The target is an anti-sigma factor antagonist from Micromonosporaceae.

Target sequence: MTLTTAVREWQLEVTATARPEGIRLRGEADIFTLPTLEIALEMLVGRANDATVDLRELTFIDVIGLRALARAAIHLRSRGRCLRLSGASRQIRRVLGLLGWAELFEFPC

Starting binder sequence: SPLKKELAEVKAEIDAMTKRHVKNVDEARANGEMVEGTLRELHAEGMAIMGKPYQAEELEDQIAAQ

Modelled complex:
Amino acid sequence: MTLTTAVREWQLEVTATARPEGIRLRGEADIFTLPTLEIALEMLVGRANDATVDLRELTFIDVIGLRALARAAIHLRSRGRCLRLSGASRQIRRVLGLLGWAELFEFPC
Amino acid sequence: SPLKKELAEVKAEIDAMTKRHVKNVDEARANGEMVEGTLRELHAEGMAIMGKPYQAEELEDQIAAQ
């Protein structure tokens, strides 16, 4: 573990949410914080319910962070559940559309 | 139309860049290479991909203006 890697990993905060059940992401979701995001998504997918990921406090996400979300959505879908992306920006929705991943998610108002 | 062809090429480029990037990340993880220099390179790759959707948006705006 390098000092740079350790410092950047805390740049993503994950908070459990209720009503709707899920998590909130705050900060940056990228290659440096990917382990934090993946652990949180593993825990979320392990539940038997539909889940929401609240993106309103997310200041940045790259394609590898979006893939982690897509993988989580695929796992939930295989169990007849859905992953909702609350507060997804226009840019995030556009990137997901260009990658062909938008259909994996629900986008509540 | 030339603009629609260019848009299709940008979309294909995003797809190809994403597939290559995902592969590079997965290989680095499998090889135990998630260290400072590799992470910076992977981060730069991700940033380059995230910049491409603006190019597609501009082309779509130009097509809509025709």
């Amino acid at each position: 573990m390098t000092l740079t890697t350790a410092v950047r990993e805390w740049q993503l905060e994950v908070t459990a949410t209720a009503r709707p059940e899920g998590i909130r992401l705050r900060g940056e979701a990228d290659i440096f914080t990917l382990p934090t995001l993946e652990i949180a998504l593993e825990m979320l997918v392990g539940r038997a319910n539909d889940a929401t990921v609240d993106l309103r406090e997310l200041t940045f996400i790259d394609v590898i962070g979006l893939r982690a979300l897509a993988r989580a959505a695929i796992h939930l879908r295989s169990r007849g559940r859905c992953l909702r992306l609350s507060g997804a920006s226009r840019q995030i929705r556009r990137v997901l559309g260009l990658l062909g991943w938008a259909e994996l998610f629900e986008f509540p108002c | 139309s030339p603009l629609k062809k260019e848009l299709a090429e940008v979309k294909a480029e995003i797809d190809a860049m994403t597939k290559r990037h995902v592969k590079n990340v997965d290989e680095a993880r499998a090889n135990g290479e998630m260290v400072e220099g590799t992470l910076r390179e992977l981060h730069a790759e991700g940033m380059a991909i995230m910049g491409k959707p603006y190019q597609a948006e501009e082309l779509e705006d130009q097509i809509a203006a025709q």

The structures here are computed rather than measured, so every effect on binding is a prediction.

What does L39->K do in the binder's second helix, where the leucine rests against the target's F32?

Predicted binding is essentially unchanged, and the starting sequence remains the working design. The lysine still touches F32, probably through its hydrocarbon stem, and adds a salt bridge to the target's E9. Meanwhile, binder Y54 loses its hydrogen bond to target Q91, which may offset any gain.

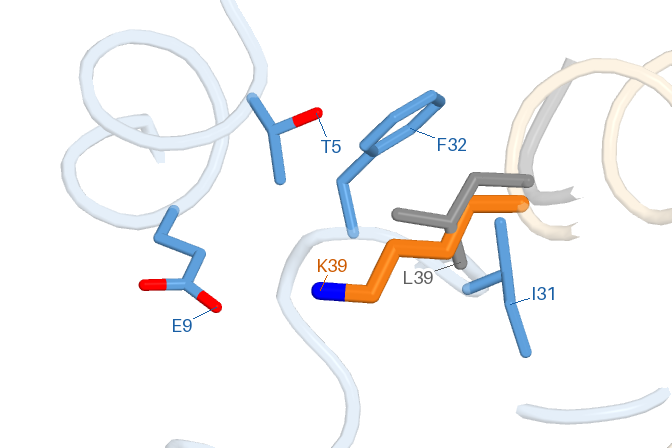
L39->K beside target T5, E9, I31 and F32, with the old side chain gray, the new one orange and target residues blue. Only one of the repeated predictions is pictured each time, with dashes for its possible hydrogen bonds; the text follows the consensus of the predictions, so the two can differ.

In the first helix, binder R29 forms a salt bridge with target E38 while lying near the like-charged R67. How does R29->L fare?

Predicted affinity falls sharply. Leucine makes no lasting contact with the target, and although it removes the like-charge encounter, it cannot pair with E38. That salt bridge appears to be worth much more than any repulsion costs.

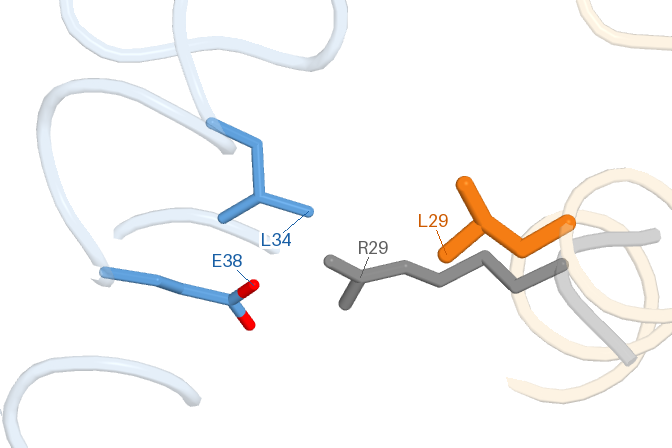
R29->L with target L34 and E38.

Binder G46, in the second helix, has no consistent contact with the target. What comes of G46->A?

Computed binding goes up, and this mutant becomes the working design. The new methyl group sits against target D62, and the gain comes despite a few lost contacts at binder H43 and Y54. Alanine probably fills a small gap, and it also favors a helix more than glycine does.

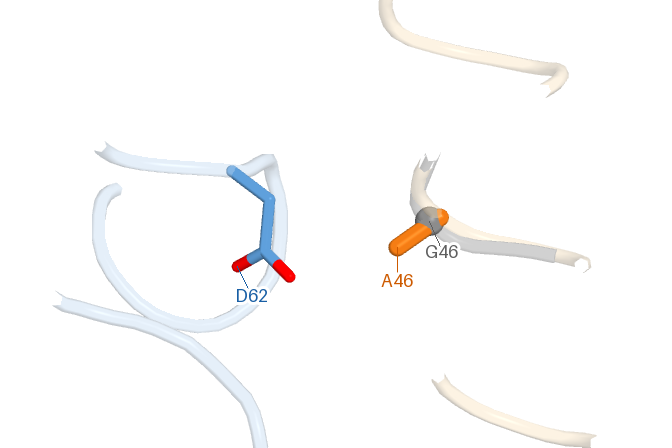
G46->A with target D62.

What about T18->R, at a first-helix threonine that touches the target's V63, L99 and W101?

This mutant is predicted to bind much worse. Arginine still reaches L99 and W101 but loses V63. A long, charged side chain is likely a poor match for a hydrophobic patch that accommodates the compact threonine.

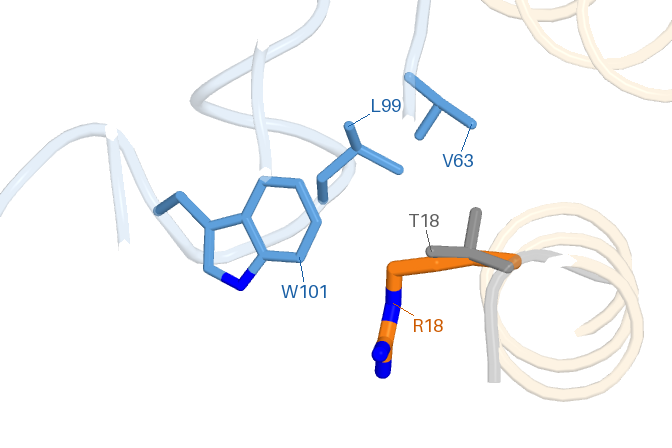
T18->R with target V63, L99 and W101.

Binder A56 lies against target L98 from the second helix. What is the effect of A56->K?

Computed binding goes down steeply. Lysine keeps the L98 contact, but binder K11 loses its own, and the salt bridge from binder E60 to target R94 disappears. The added bulk and positive charge may disturb the fit around L98 and R94.

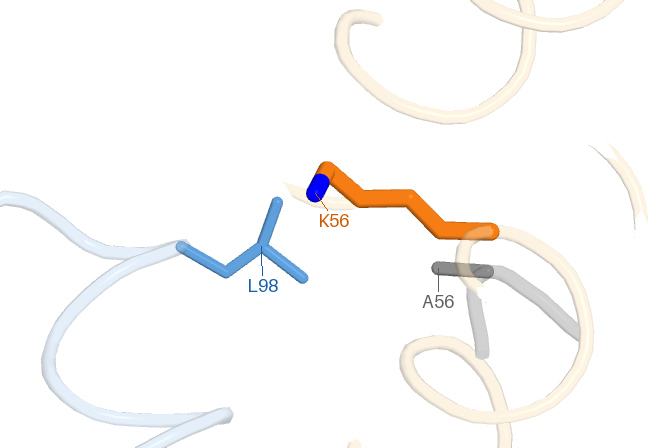
A56->K with target L98.

How does the design respond to M47->V, where the second-helix methionine leans on F60 in a target loop?

Predicted binding is reduced, so the methionine stays. Valine only grazes F60, suggesting that this position needs a longer side chain to reach the aromatic ring.

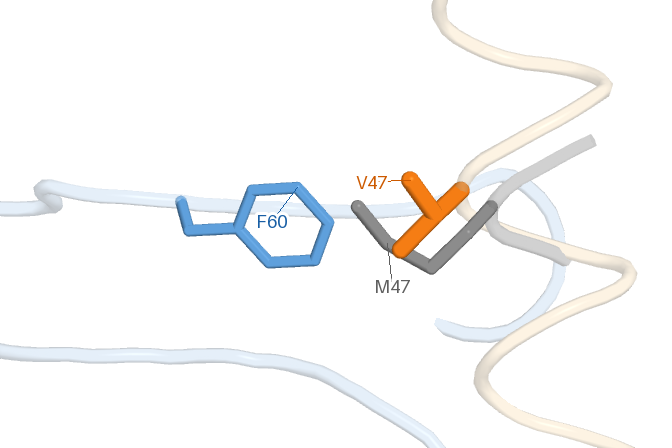
M47->V with target F60.

Also in the second helix, binder L42 meets target I31. What happens with L42->Y?

Predicted affinity falls. Tyrosine has no stable contact with the target, and contacts shift elsewhere: binder D26 gains a salt bridge to target R71, for instance, while binder T18 and A56 lose target W101 and L98, respectively. The larger, more rigid ring may not fit where leucine nestles against I31.

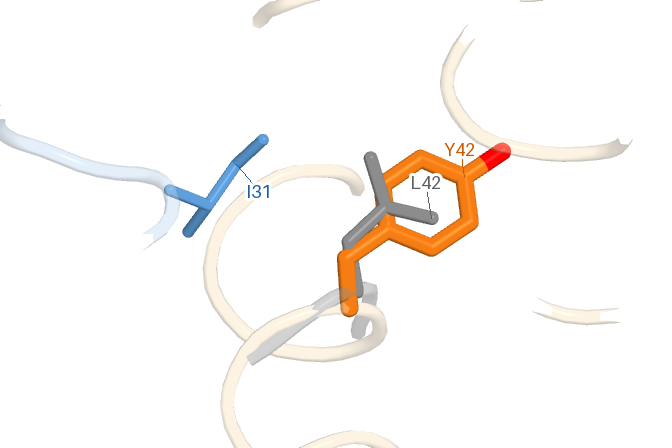
L42->Y with target I31.

Binder D26 makes a salt bridge from the first helix to target R67. Does D26->E change the prediction?

Computed binding holds about level, and the working design keeps its aspartate. Glutamate makes the same salt bridge, so the extra carbon seems to matter little when the negative charge is retained.

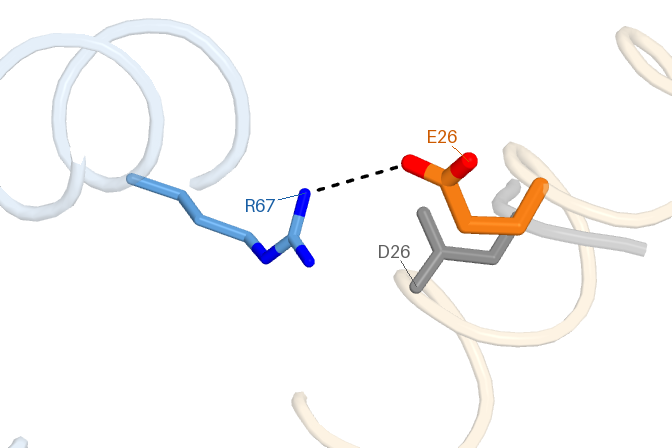
D26->E with target R67.

What follows from P53->L, at a second-helix proline that contacts the target's V95 and L98?

Predicted affinity rises, and the substitution joins A46 in the working design. Leucine keeps both contacts and extends to target L99. Binder E57 gains a backbone hydrogen bond to target R94 and binder E60 reaches L98, though binder T18 and M50 give up L99 and V95, respectively. Leucine probably covers this hydrophobic patch more fully, and removing a proline may also allow a more regular helix.

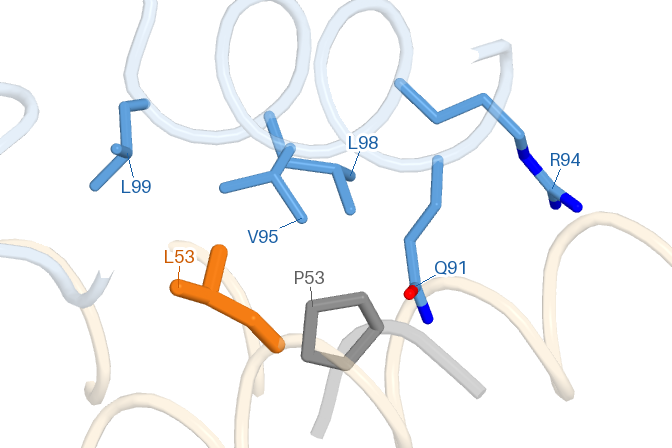
P53->L with target Q91, R94, V95, L98 and L99.

Late in the second helix, binder E60 pairs with target R94 and touches L98. How does E60->D compare?

There is no appreciable change in predicted affinity, and E60 is retained. The shorter aspartate preserves the salt bridge but no longer reaches L98, so that contact seems to contribute little.

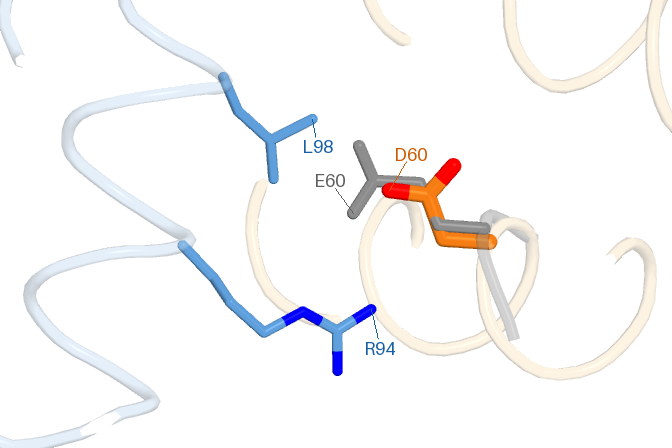
E60->D with target R94 and L98.

The neighboring binder residue, D61, also forms a salt bridge with target R94. What does D61->G do?

The mutant is predicted to bind about as well as the working design, which stays as it is. Glycine offers the target no regular contact. The lost bridge may be dispensable because binder E60 still pairs with the same arginine.

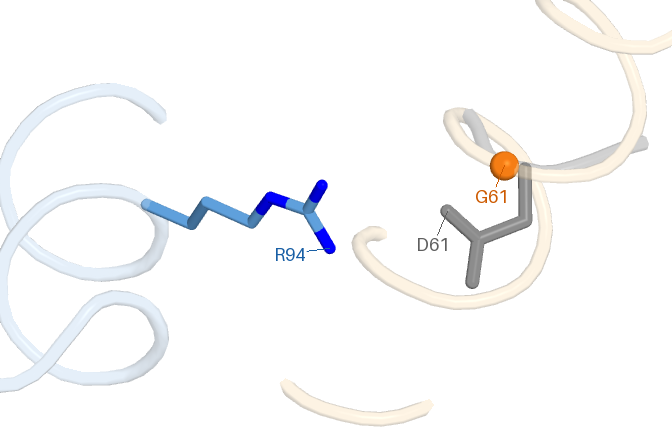
D61->G with target R94.

Back in the first helix, binder H21 only brushes the target's V63 and I64. What is the result of H21->D?

Predicted binding is about the same, and the substitution is not carried forward. Aspartate forms a salt bridge with target R67, but binder K11, V25 and M47 each lose a contact. Those losses may cancel the gain, or R67 may already be well served by binder D26.

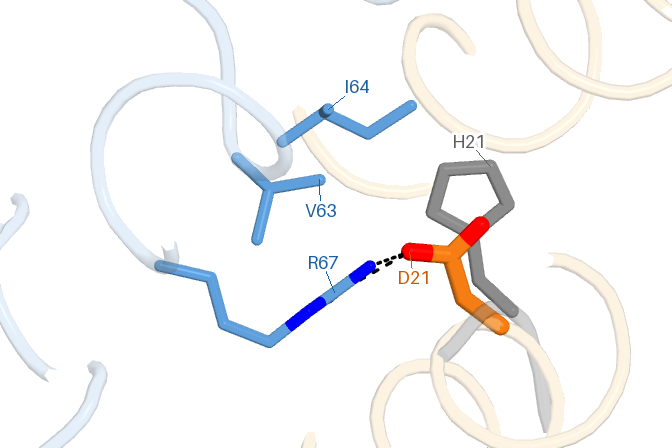
H21->D with target V63, I64 and R67.

Binder E57, in the second helix, hydrogen-bonds to target Q91 and lies against R94, with which it shares a backbone hydrogen bond. Where does E57->D lead?

Computed binding hardly moves, leaving E57 in place. Aspartate keeps the existing contacts with R94 and swaps the Q91 hydrogen bond for a salt bridge to that arginine, while binder E60 slips off target L98. The exchange appears roughly even.

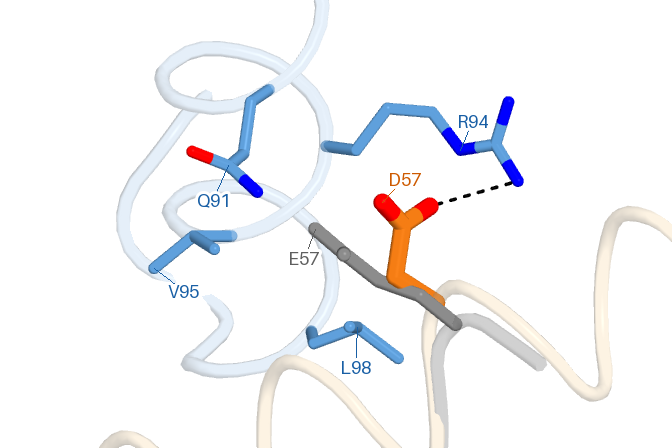
E57->D with target Q91, R94, V95 and L98.

What happens when binder A46, which sits against target D62, undergoes the substitution A46->H?

Predicted binding is greatly reduced. Histidine touches both D62 and target F60, but binder M47 loses F60, and binder H43 and K11 lose target F32 and L98, respectively. Taken with the glycine result, this suggests a space that suits a methyl group and is too tight for a ring.

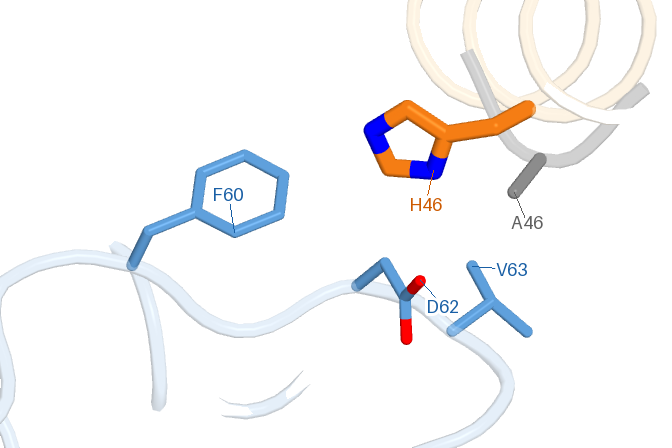
A46->H with target F60, D62 and V63.

One helical turn earlier, binder H43 contacts target F32. How does H43->F turn out?

Predicted affinity stays roughly where it was, so histidine remains. Phenylalanine touches the target's D30 and I31 as well as F32. Either ring seems adequate, and the contacts do not explain why the wider coverage brings no gain.

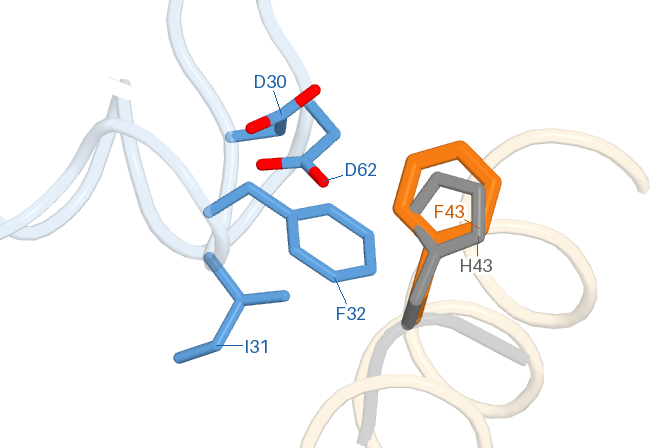
H43->F with target D30, I31, F32 and D62.

Binder L53 rests on the target's V95, L98 and L99. What does L53->D do there?

This mutant is predicted to bind far worse, and the binder cannot be placed on the target with confidence, so its contacts cannot be read. A likely cause is the cost of burying a negative charge against a hydrophobic patch that accepts proline and prefers leucine.

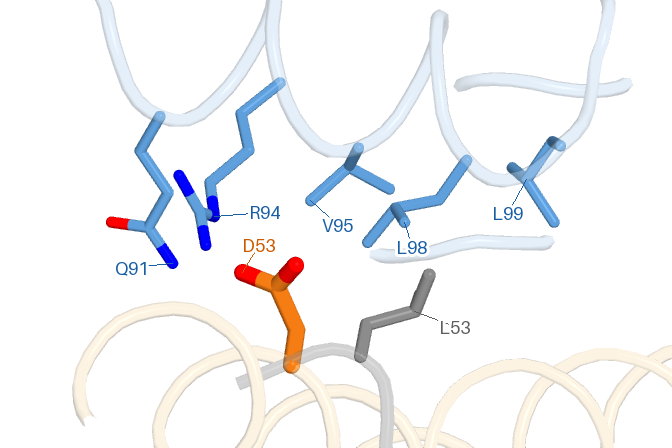
L53->D with target Q91, R94, V95, L98 and L99.

The best design overall carries G46->A and P53->L. It is predicted to bind far better than the starting binder, and its interface is modeled with confidence.

Final binder sequence: SPLKKELAEVKAEIDAMTKRHVKNVDEARANGEMVEGTLRELHAEAMAIMGKLYQAEELEDQIAAQ

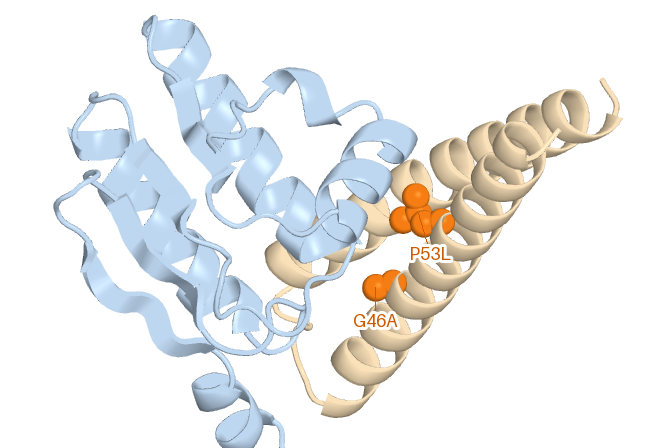
The whole final complex, with the target pale blue, the binder pale orange and the side chains that differ from the start shown as orange spheres.

So what does this target want from a binder?

The predictions favor side chains that match its hydrophobic patches in size and character. On the binder, that means leucine at 53 for the target's V95, L98 and L99, methionine at 47 to reach F60, and leucine at 42 against I31. Compact residues suit the apparently tight spots: alanine at 46 against target D62, alanine at 56 against L98, and threonine at 18 beside W101.

Among the charged contacts, the predictions favor keeping binder R29 paired with target E38. Either acidic residue serves at binder position 26, facing target R67, and at 57 and 60, facing R94. Binder positions 21, 39, 43 and 61 tolerate the substitutions tried, and extra salt bridges bring no clear predicted gain.

The modeled results argue against aspartate at binder position 53, long positive side chains at 18 or 56, bulky rings at 42 or 46, a short side chain at 47, and removing the charge at 29.